# Shaping a nanobody against an integrase zinc-binding domain protein

A proline, set where a loop turns into a helix, is the landmark of this site on an integrase zinc-binding domain-containing protein from Plakobranchidae. Binding was never measured: every structure and outcome here is a computed prediction.

Target sequence: MARQAIVNLPASSTKLQDIIACQKTDPELKEVRNYCSLGWPAFMPQNPLLQLYWDNQRYLTMVDDLLLYNDRIVIPREMRLEMLDKLHESHLGITKCRALAQTSIWWPNITSHIEEM

Starting nanobody: EVQLQESGGGLVQAGGSLRLSCAASGSIFSADFMGWYRQAPGKQREVVAVINSGGRINYVDSVKGRFTISRDNAKNTVYLQMNSLKPEDTAVYYCNVIRDGPLYTEEWGKGTLVTVSS

In silico complex, binder last:
Amino acid sequence: MARQAIVNLPASSTKLQDIIACQKTDPELKEVRNYCSLGWPAFMPQNPLLQLYWDNQRYLTMVDDLLLYNDRIVIPREMRLEMLDKLHESHLGITKCRALAQTSIWWPNITSHIEEM
Amino acid sequence: EVQLQESGGGLVQAGGSLRLSCAASGSIFSADFMGWYRQAPGKQREVVAVINSGGRINYVDSVKGRFTISRDNAKNTVYLQMNSLKPEDTAVYYCNVIRDGPLYTEEWGKGTLVTVSS
Repeated sequence: MARQAIVNLPASSTKLQDIIACQKTDPELKEVRNYCSLGWPAFMPQNPLLQLYWDNQRYLTMVDDLLLYNDRIVIPREMRLEMLDKLHESHLGITKCRALAQTSIWWPNITSHIEEM
Repeated sequence: EVQLQESGGGLVQAGGSLRLSCAASGSIFSADFMGWYRQAPGKQREVVAVINSGGRINYVDSVKGRFTISRDNAKNTVYLQMNSLKPEDTAVYYCNVIRDGPLYTEEWGKGTLVTVSS
């Protein structure tokens, strides 16, 4: 079975470098990457976009310059549509697309965003 | 497109209560954040209360224990119950909705004035 959902995994070093570059320029993720390296603020940030990451701080880590949520790659905002499109092209049902995304990639509220497709 | 309209503001004496409502013209089901902000004369707009899609609520310290944010998805409405009002709560109150998904959107209401007299 040809599974387009595997394409959403960072299987190549070129795709990983694109993700890392976009994480560094994403307005929220550049701050989250700094928090992981230097320490999280003691109180929730006033910026509500950062609040979802602050709520999940114990699952967020940096490995080899890549921001992860547990074992899942954190996807910058500008790449999220591309990832959702690739999941849709897999010809899997919505339940299987959700399960595959939940093992490979992450962003806040990703499950509800997948279900809206 | 979502449009937001606040209501429930007005003049109230210190110690009194008001309930603000924020009605949405479109579905707010997919919002990642819904919140209330306020701007007092001569000051910058500040967060008052925020509720996320998972139901986590956060308040600025100055209103904790006095204000309660809630949402009614069936009515597409967010509420702010304000008790034990103080003159320093005087401000224009704005509601806001943020979706931080594949298509980022951010919508603000036009504001409703709350005046608390001493």

Residues are numbered sequentially along each chain, not by an antibody scheme. All swaps are in the binder, and each design is compared with the running best, initially the starting nanobody.

## The CDR loops and their framework

What do F33->Y in CDR1 and R99->K in CDR3 do together?

Prediction: The pair is predicted to boost binding and becomes the running best. The starting nanobody has no reliable placement, whereas Y33 now rests against target P48 and Q51, hydrogen bonding to the latter, and K99 forms a salt bridge with target E116. Neither swap can be credited alone.

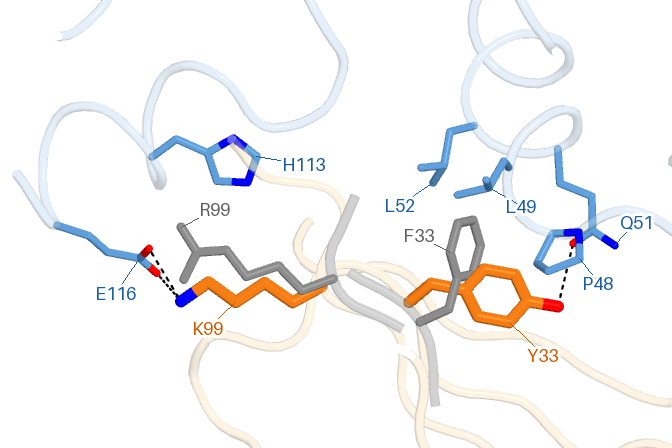
F33->Y and R99->K near target P48, Q51 and E116, with old side chains gray, new ones orange and target residues blue. Here and below, any dashes link polar atoms that lie close in one sampled model; the text goes by what most predictions agree on, which may be fewer bonds.

How does N58->T in CDR2 fare alongside I98->D in CDR3?

Prediction: This design is predicted to diminish binding and is dropped. Binder N58 had touched target M44 and hydrogen bonded to target D55, while I98 lay against target P48; now the placement is uncertain. A charge beside proline's nonpolar ring may be costly, though either swap could be responsible.

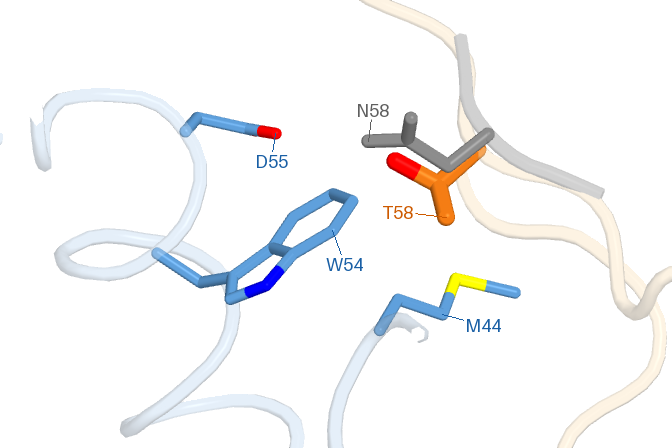
N58->T with target M44, W54 and D55.

What follows from Y104->F in CDR3?

Prediction: The swap is predicted to be neutral, so Y104 stays. Both rings contact target L49, and phenylalanine also reaches target R77, suggesting that the hydroxyl contributes little.

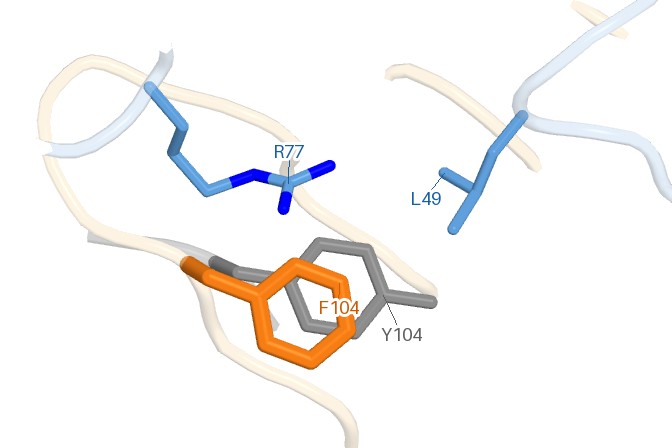
Y104->F beside target L49 and R77.

What does D100->E do in CDR3?

Prediction: It is predicted to be highly deleterious and is discarded. D100 contacts target L49, forms salt bridges with target R77 and R80, and has a backbone hydrogen bond to R80. With glutamate, no dependable binding arrangement emerges. Since the charge is unchanged, the extra length is the likely problem.

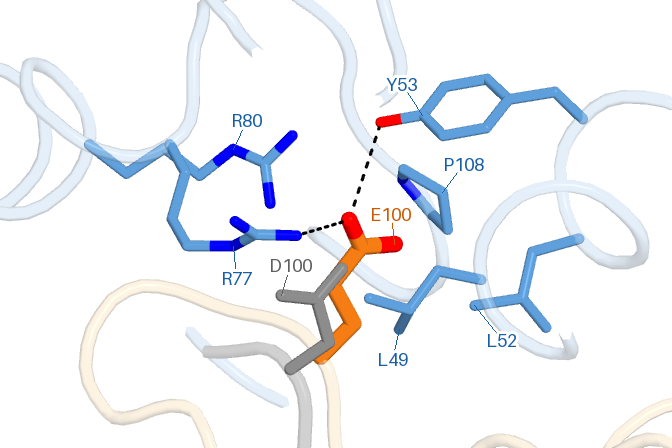
D100->E among target L49, R77 and R80.

How does N96->T, at the base of CDR3, affect the design?

Prediction: It is predicted to be beneficial and joins the running best. Neither residue touches the target consistently, and binder V50 and P102 lose packing against target Q51 and L81, respectively. The contacts do not explain the gain.

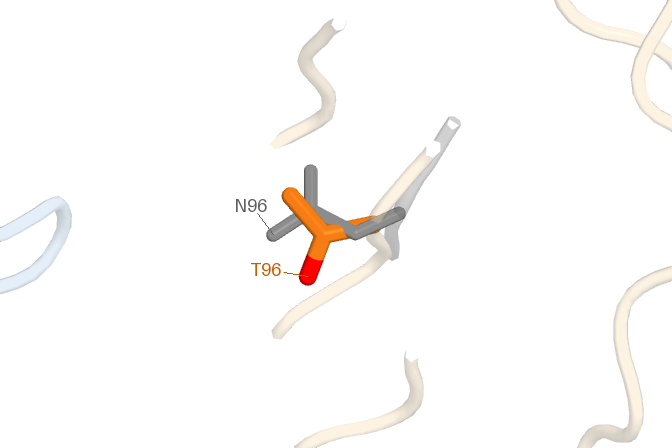
N96->T, with no target residue near enough to draw.

What happens with D100->Q?

Prediction: The amide is predicted to be harmful, and D100 remains. Glutamine contacts target L49 and L52 and makes a backbone hydrogen bond to target H113, but both salt bridges vanish. Binder R56 also comes near the like-charged target R58. The target's arginine pair probably needs a negative partner.

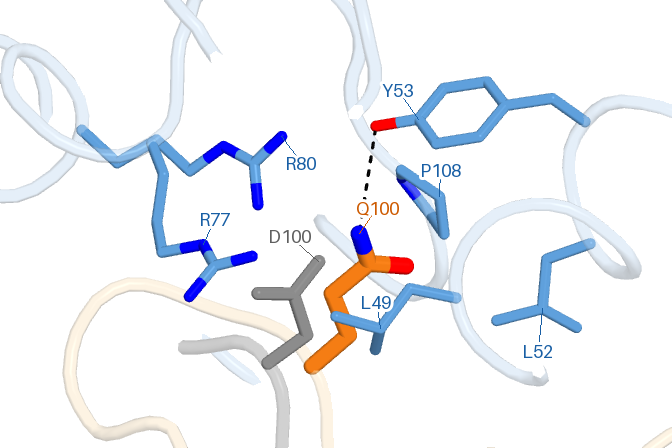
D100->Q near target L49, L52, R77 and R80.

Does P102->N in CDR3 change the outlook?

Prediction: It is predicted to be harmless but is not adopted. Proline's contacts with target L84 and H113 give way to one with target L81, while binder R56 gains a salt bridge to target D55. These changes may offset each other.

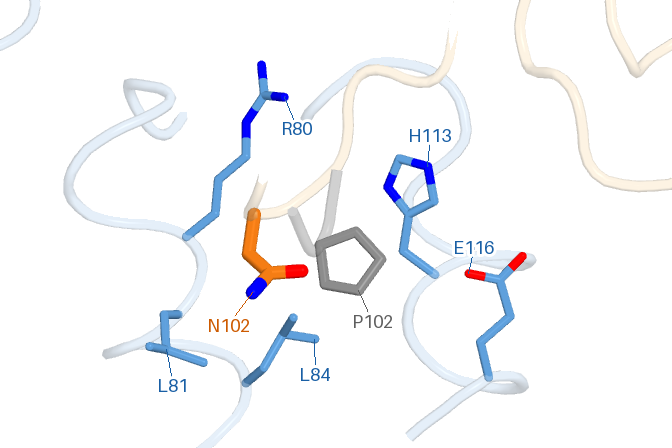
P102->N with target L81, L84 and H113.

## The CDR1 edge

What comes of reversing a charge with D32->K?

Prediction: The reversal is predicted to be neutral, leaving the running best unchanged. Aspartate hydrogen bonds to target N109 and H113, whereas lysine leans on target L52. Binder Y33 shifts its contacts toward target D55, and binder N52 loses its bond to that residue. The interface seems able to compensate by rearranging.

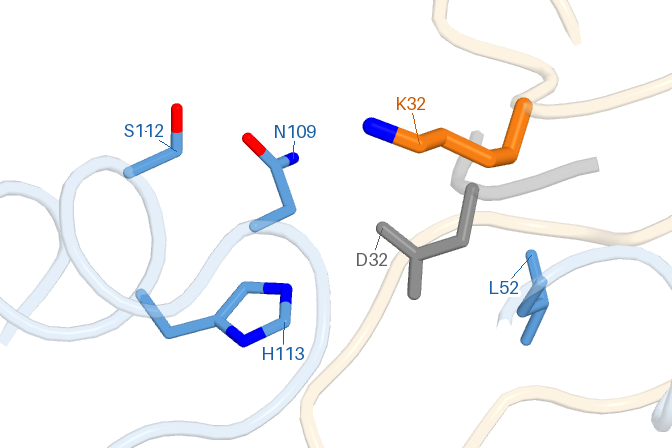
D32->K near target L52, N109 and H113.

And what of S30->N?

Prediction: This swap is also predicted to be neutral and is left behind. Serine only grazes target E116, while the longer asparagine reaches it and forms a hydrogen bond. Such a bond may merely replace one with water.

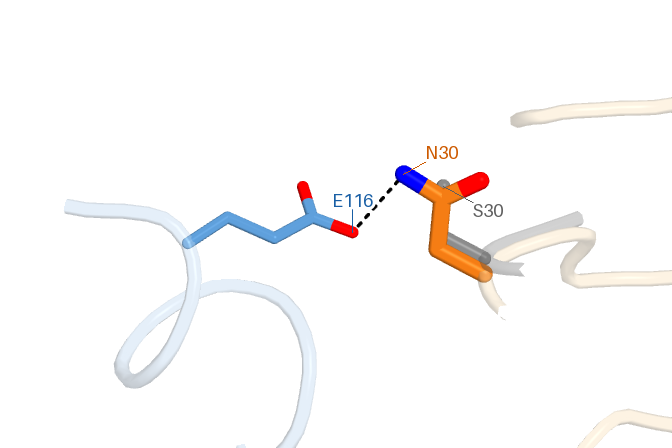
S30->N beside target E116.

## CDR3 at the target's arginines

How does D100->E fare with T96 in place?

Prediction: It is predicted to diminish binding, so aspartate is retained. Glutamate keeps the contact with target L49 and the salt bridges to target R77 and R80, but lacks the backbone hydrogen bond. Geometry appears to matter as well as charge.

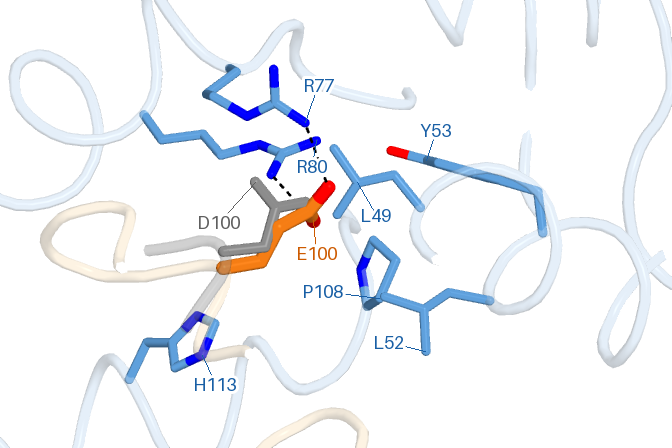
D100->E with target L49, R77, R80 and H113.

## Around target P48 and Q51

What is the effect of V50->A in CDR2?

Prediction: It is predicted to boost binding greatly and is carried forward. Valine only brushes target M44 and Q51, and alanine just Q51. Elsewhere, binder P102 regains target L81, and binder S53 loses a hydrogen bond to target N109. A smaller side chain may let the surfaces settle together, but these contacts hardly explain so large a gain.

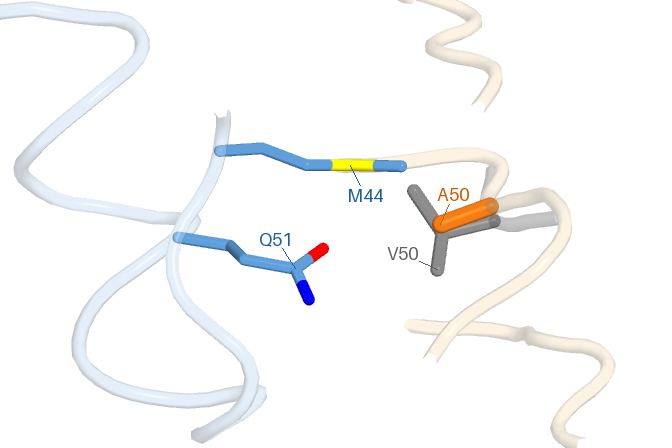
V50->A near target M44 and Q51.

How does Y33->H compare with the running best?

Prediction: Histidine is predicted to be harmless, though tyrosine stays. The smaller ring still meets target P48 but gives up target Q51, which hydrogen bonds to binder N52 instead. Binder Y37 and K99 lose their links to target Q46 and E116, respectively. Keeping a polar ring against the proline may be enough.

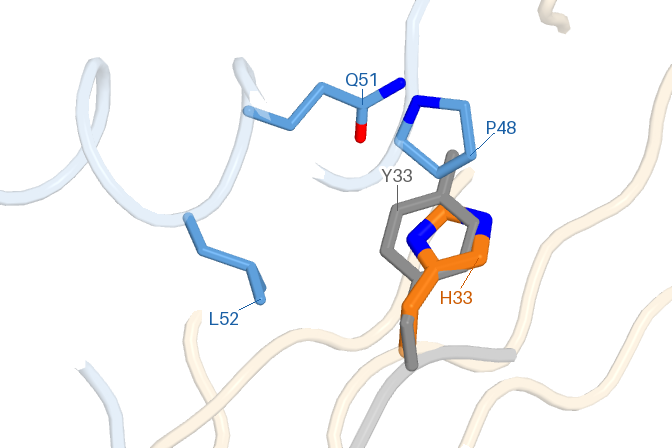
Y33->H with target P48, Q51 and L52.

What about Y33->E?

Prediction: This design is predicted to be severely harmful and is rejected. Tyrosine's contacts with target P48 and Q51 give way to a complex that cannot be modelled with confidence. A flexible, charged side chain is probably a poor cover for the proline.

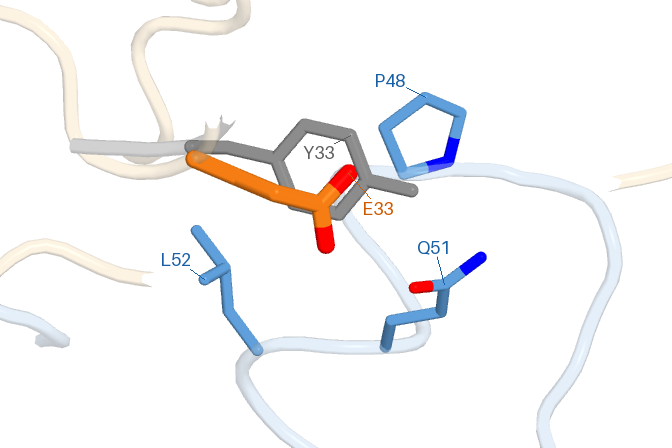
Y33->E beside target P48, Q51 and L52.

Where does Y33->M lead?

Prediction: Methionine is predicted to be deleterious, so Y33 remains. It lies against target P48 and L52 but loses the hydrogen bond to target Q51. Because histidine also lacks that bond and is tolerated, the missing ring seems the likelier cause.

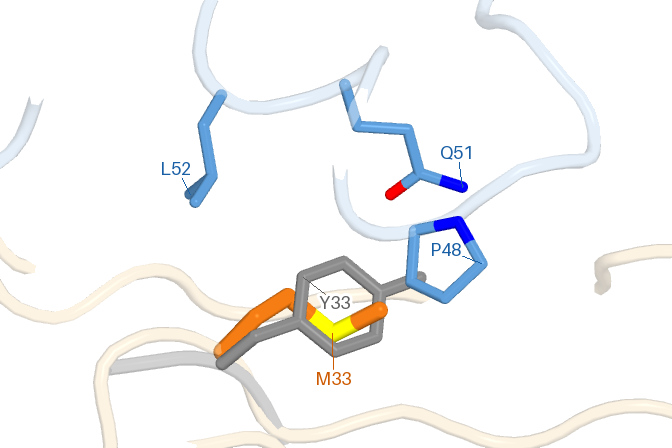
Y33->M near target P48, Q51 and L52.

## Across CDR2 and CDR3

What does D100->E do now that A50 is present?

Prediction: Again it is predicted to be harmful and is set aside. The salt bridges to target R77 and R80 survive, but the contact with target L49 and the backbone hydrogen bond do not. Aspartate's shorter reach apparently fits better in each background.

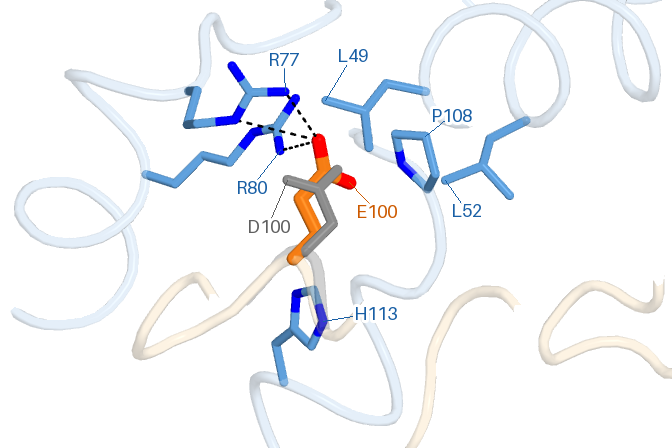
D100->E alongside target L49, R77 and R80.

What results from S53->A in CDR2?

Prediction: Removing the hydroxyl is predicted to be neutral, and serine is kept. It has only glancing contact with target L52 and N109, and alanine still skims N109, so there is probably little to lose.

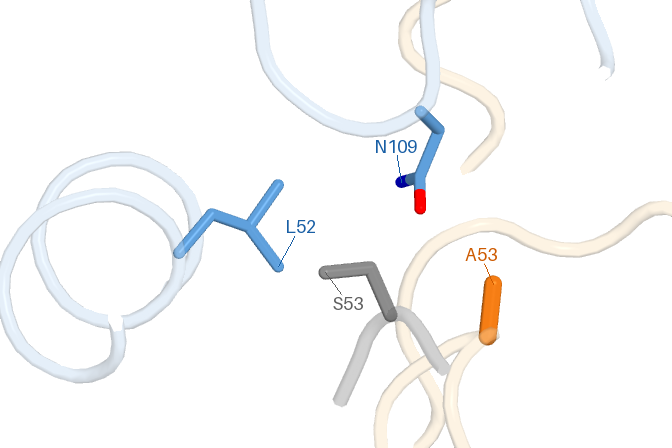
S53->A with target L52 and N109.

How do N52->T in CDR2 and G101->S in CDR3 fare together?

Prediction: They are predicted to be helpful, and both enter the running best. Like asparagine, T52 touches target L52 and hydrogen bonds to target D55. Where glycine made scant contact, S101 hydrogen bonds to target R80 and sits against target H113, adding a backbone hydrogen bond there. Binder D100 loses its backbone bond to R80, so that bond seems dispensable here. The new serine contacts may help, but neither swap is tested alone.

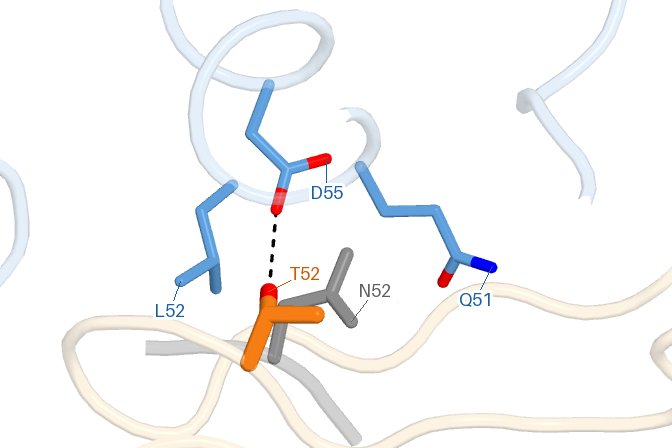
N52->T near target Q51, L52 and D55.

What does I98->E do in CDR3?

Prediction: It is predicted to diminish binding sharply, and I98 stays. Isoleucine presses against target P48, while the glutamate design finds no convincing placement. Together with the earlier design containing I98->D, this suggests that a carboxylate is poorly tolerated at this nonpolar contact.

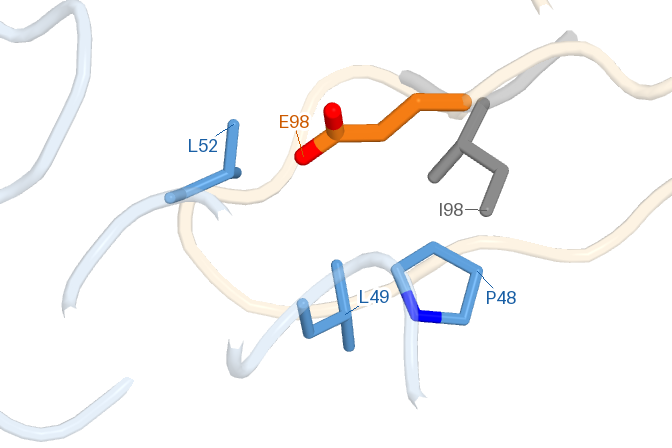
I98->E with target P48, L49 and L52.

## The whole interface

The best design carries F33->Y, V50->A, N52->T, N96->T, R99->K and G101->S. Its interface is modelled with confidence, and it is predicted to bind far better than the start.

Final sequence: EVQLQESGGGLVQAGGSLRLSCAASGSIFSADYMGWYRQAPGKQREVVAAITSGGRINYVDSVKGRFTISRDNAKNTVYLQMNSLKPEDTAVYYCTVIKDSPLYTEEWGKGTLVTVSS

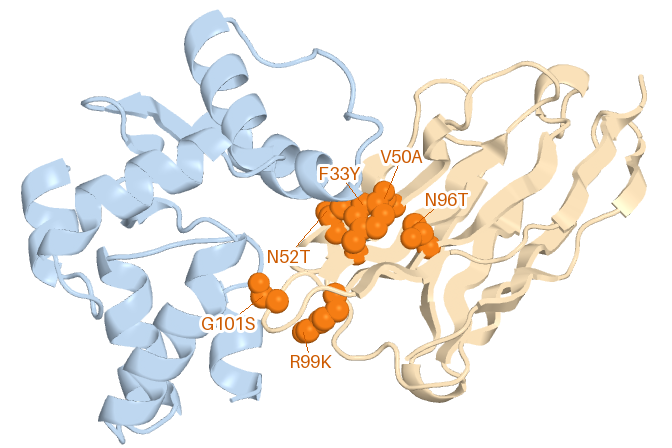
The final complex, with the target pale blue, the binder pale orange and side chains that differ from the start as orange spheres.

The predictions favor a binder that surrounds target P48 with a nonpolar I98, framework Y37 and a polar aromatic ring at position 33, either tyrosine or histidine. Opposite target R77 and R80, they favor a short acid, D100. Supporting these in the final model are binder S101 bonding to target R80 and H113, binder K99 pairing with target E116, and binder T52, R56 and N58 gathering around target D55. A small A50 and a threonine at 96 are also preferred, for reasons the contacts leave open.

Binder positions 30, 32, 53, 102 and 104 tolerate the swaps tried. The changes to avoid, as modelled, are an acid at 33 or 98, methionine in place of the ring at 33, and glutamate or glutamine at 100.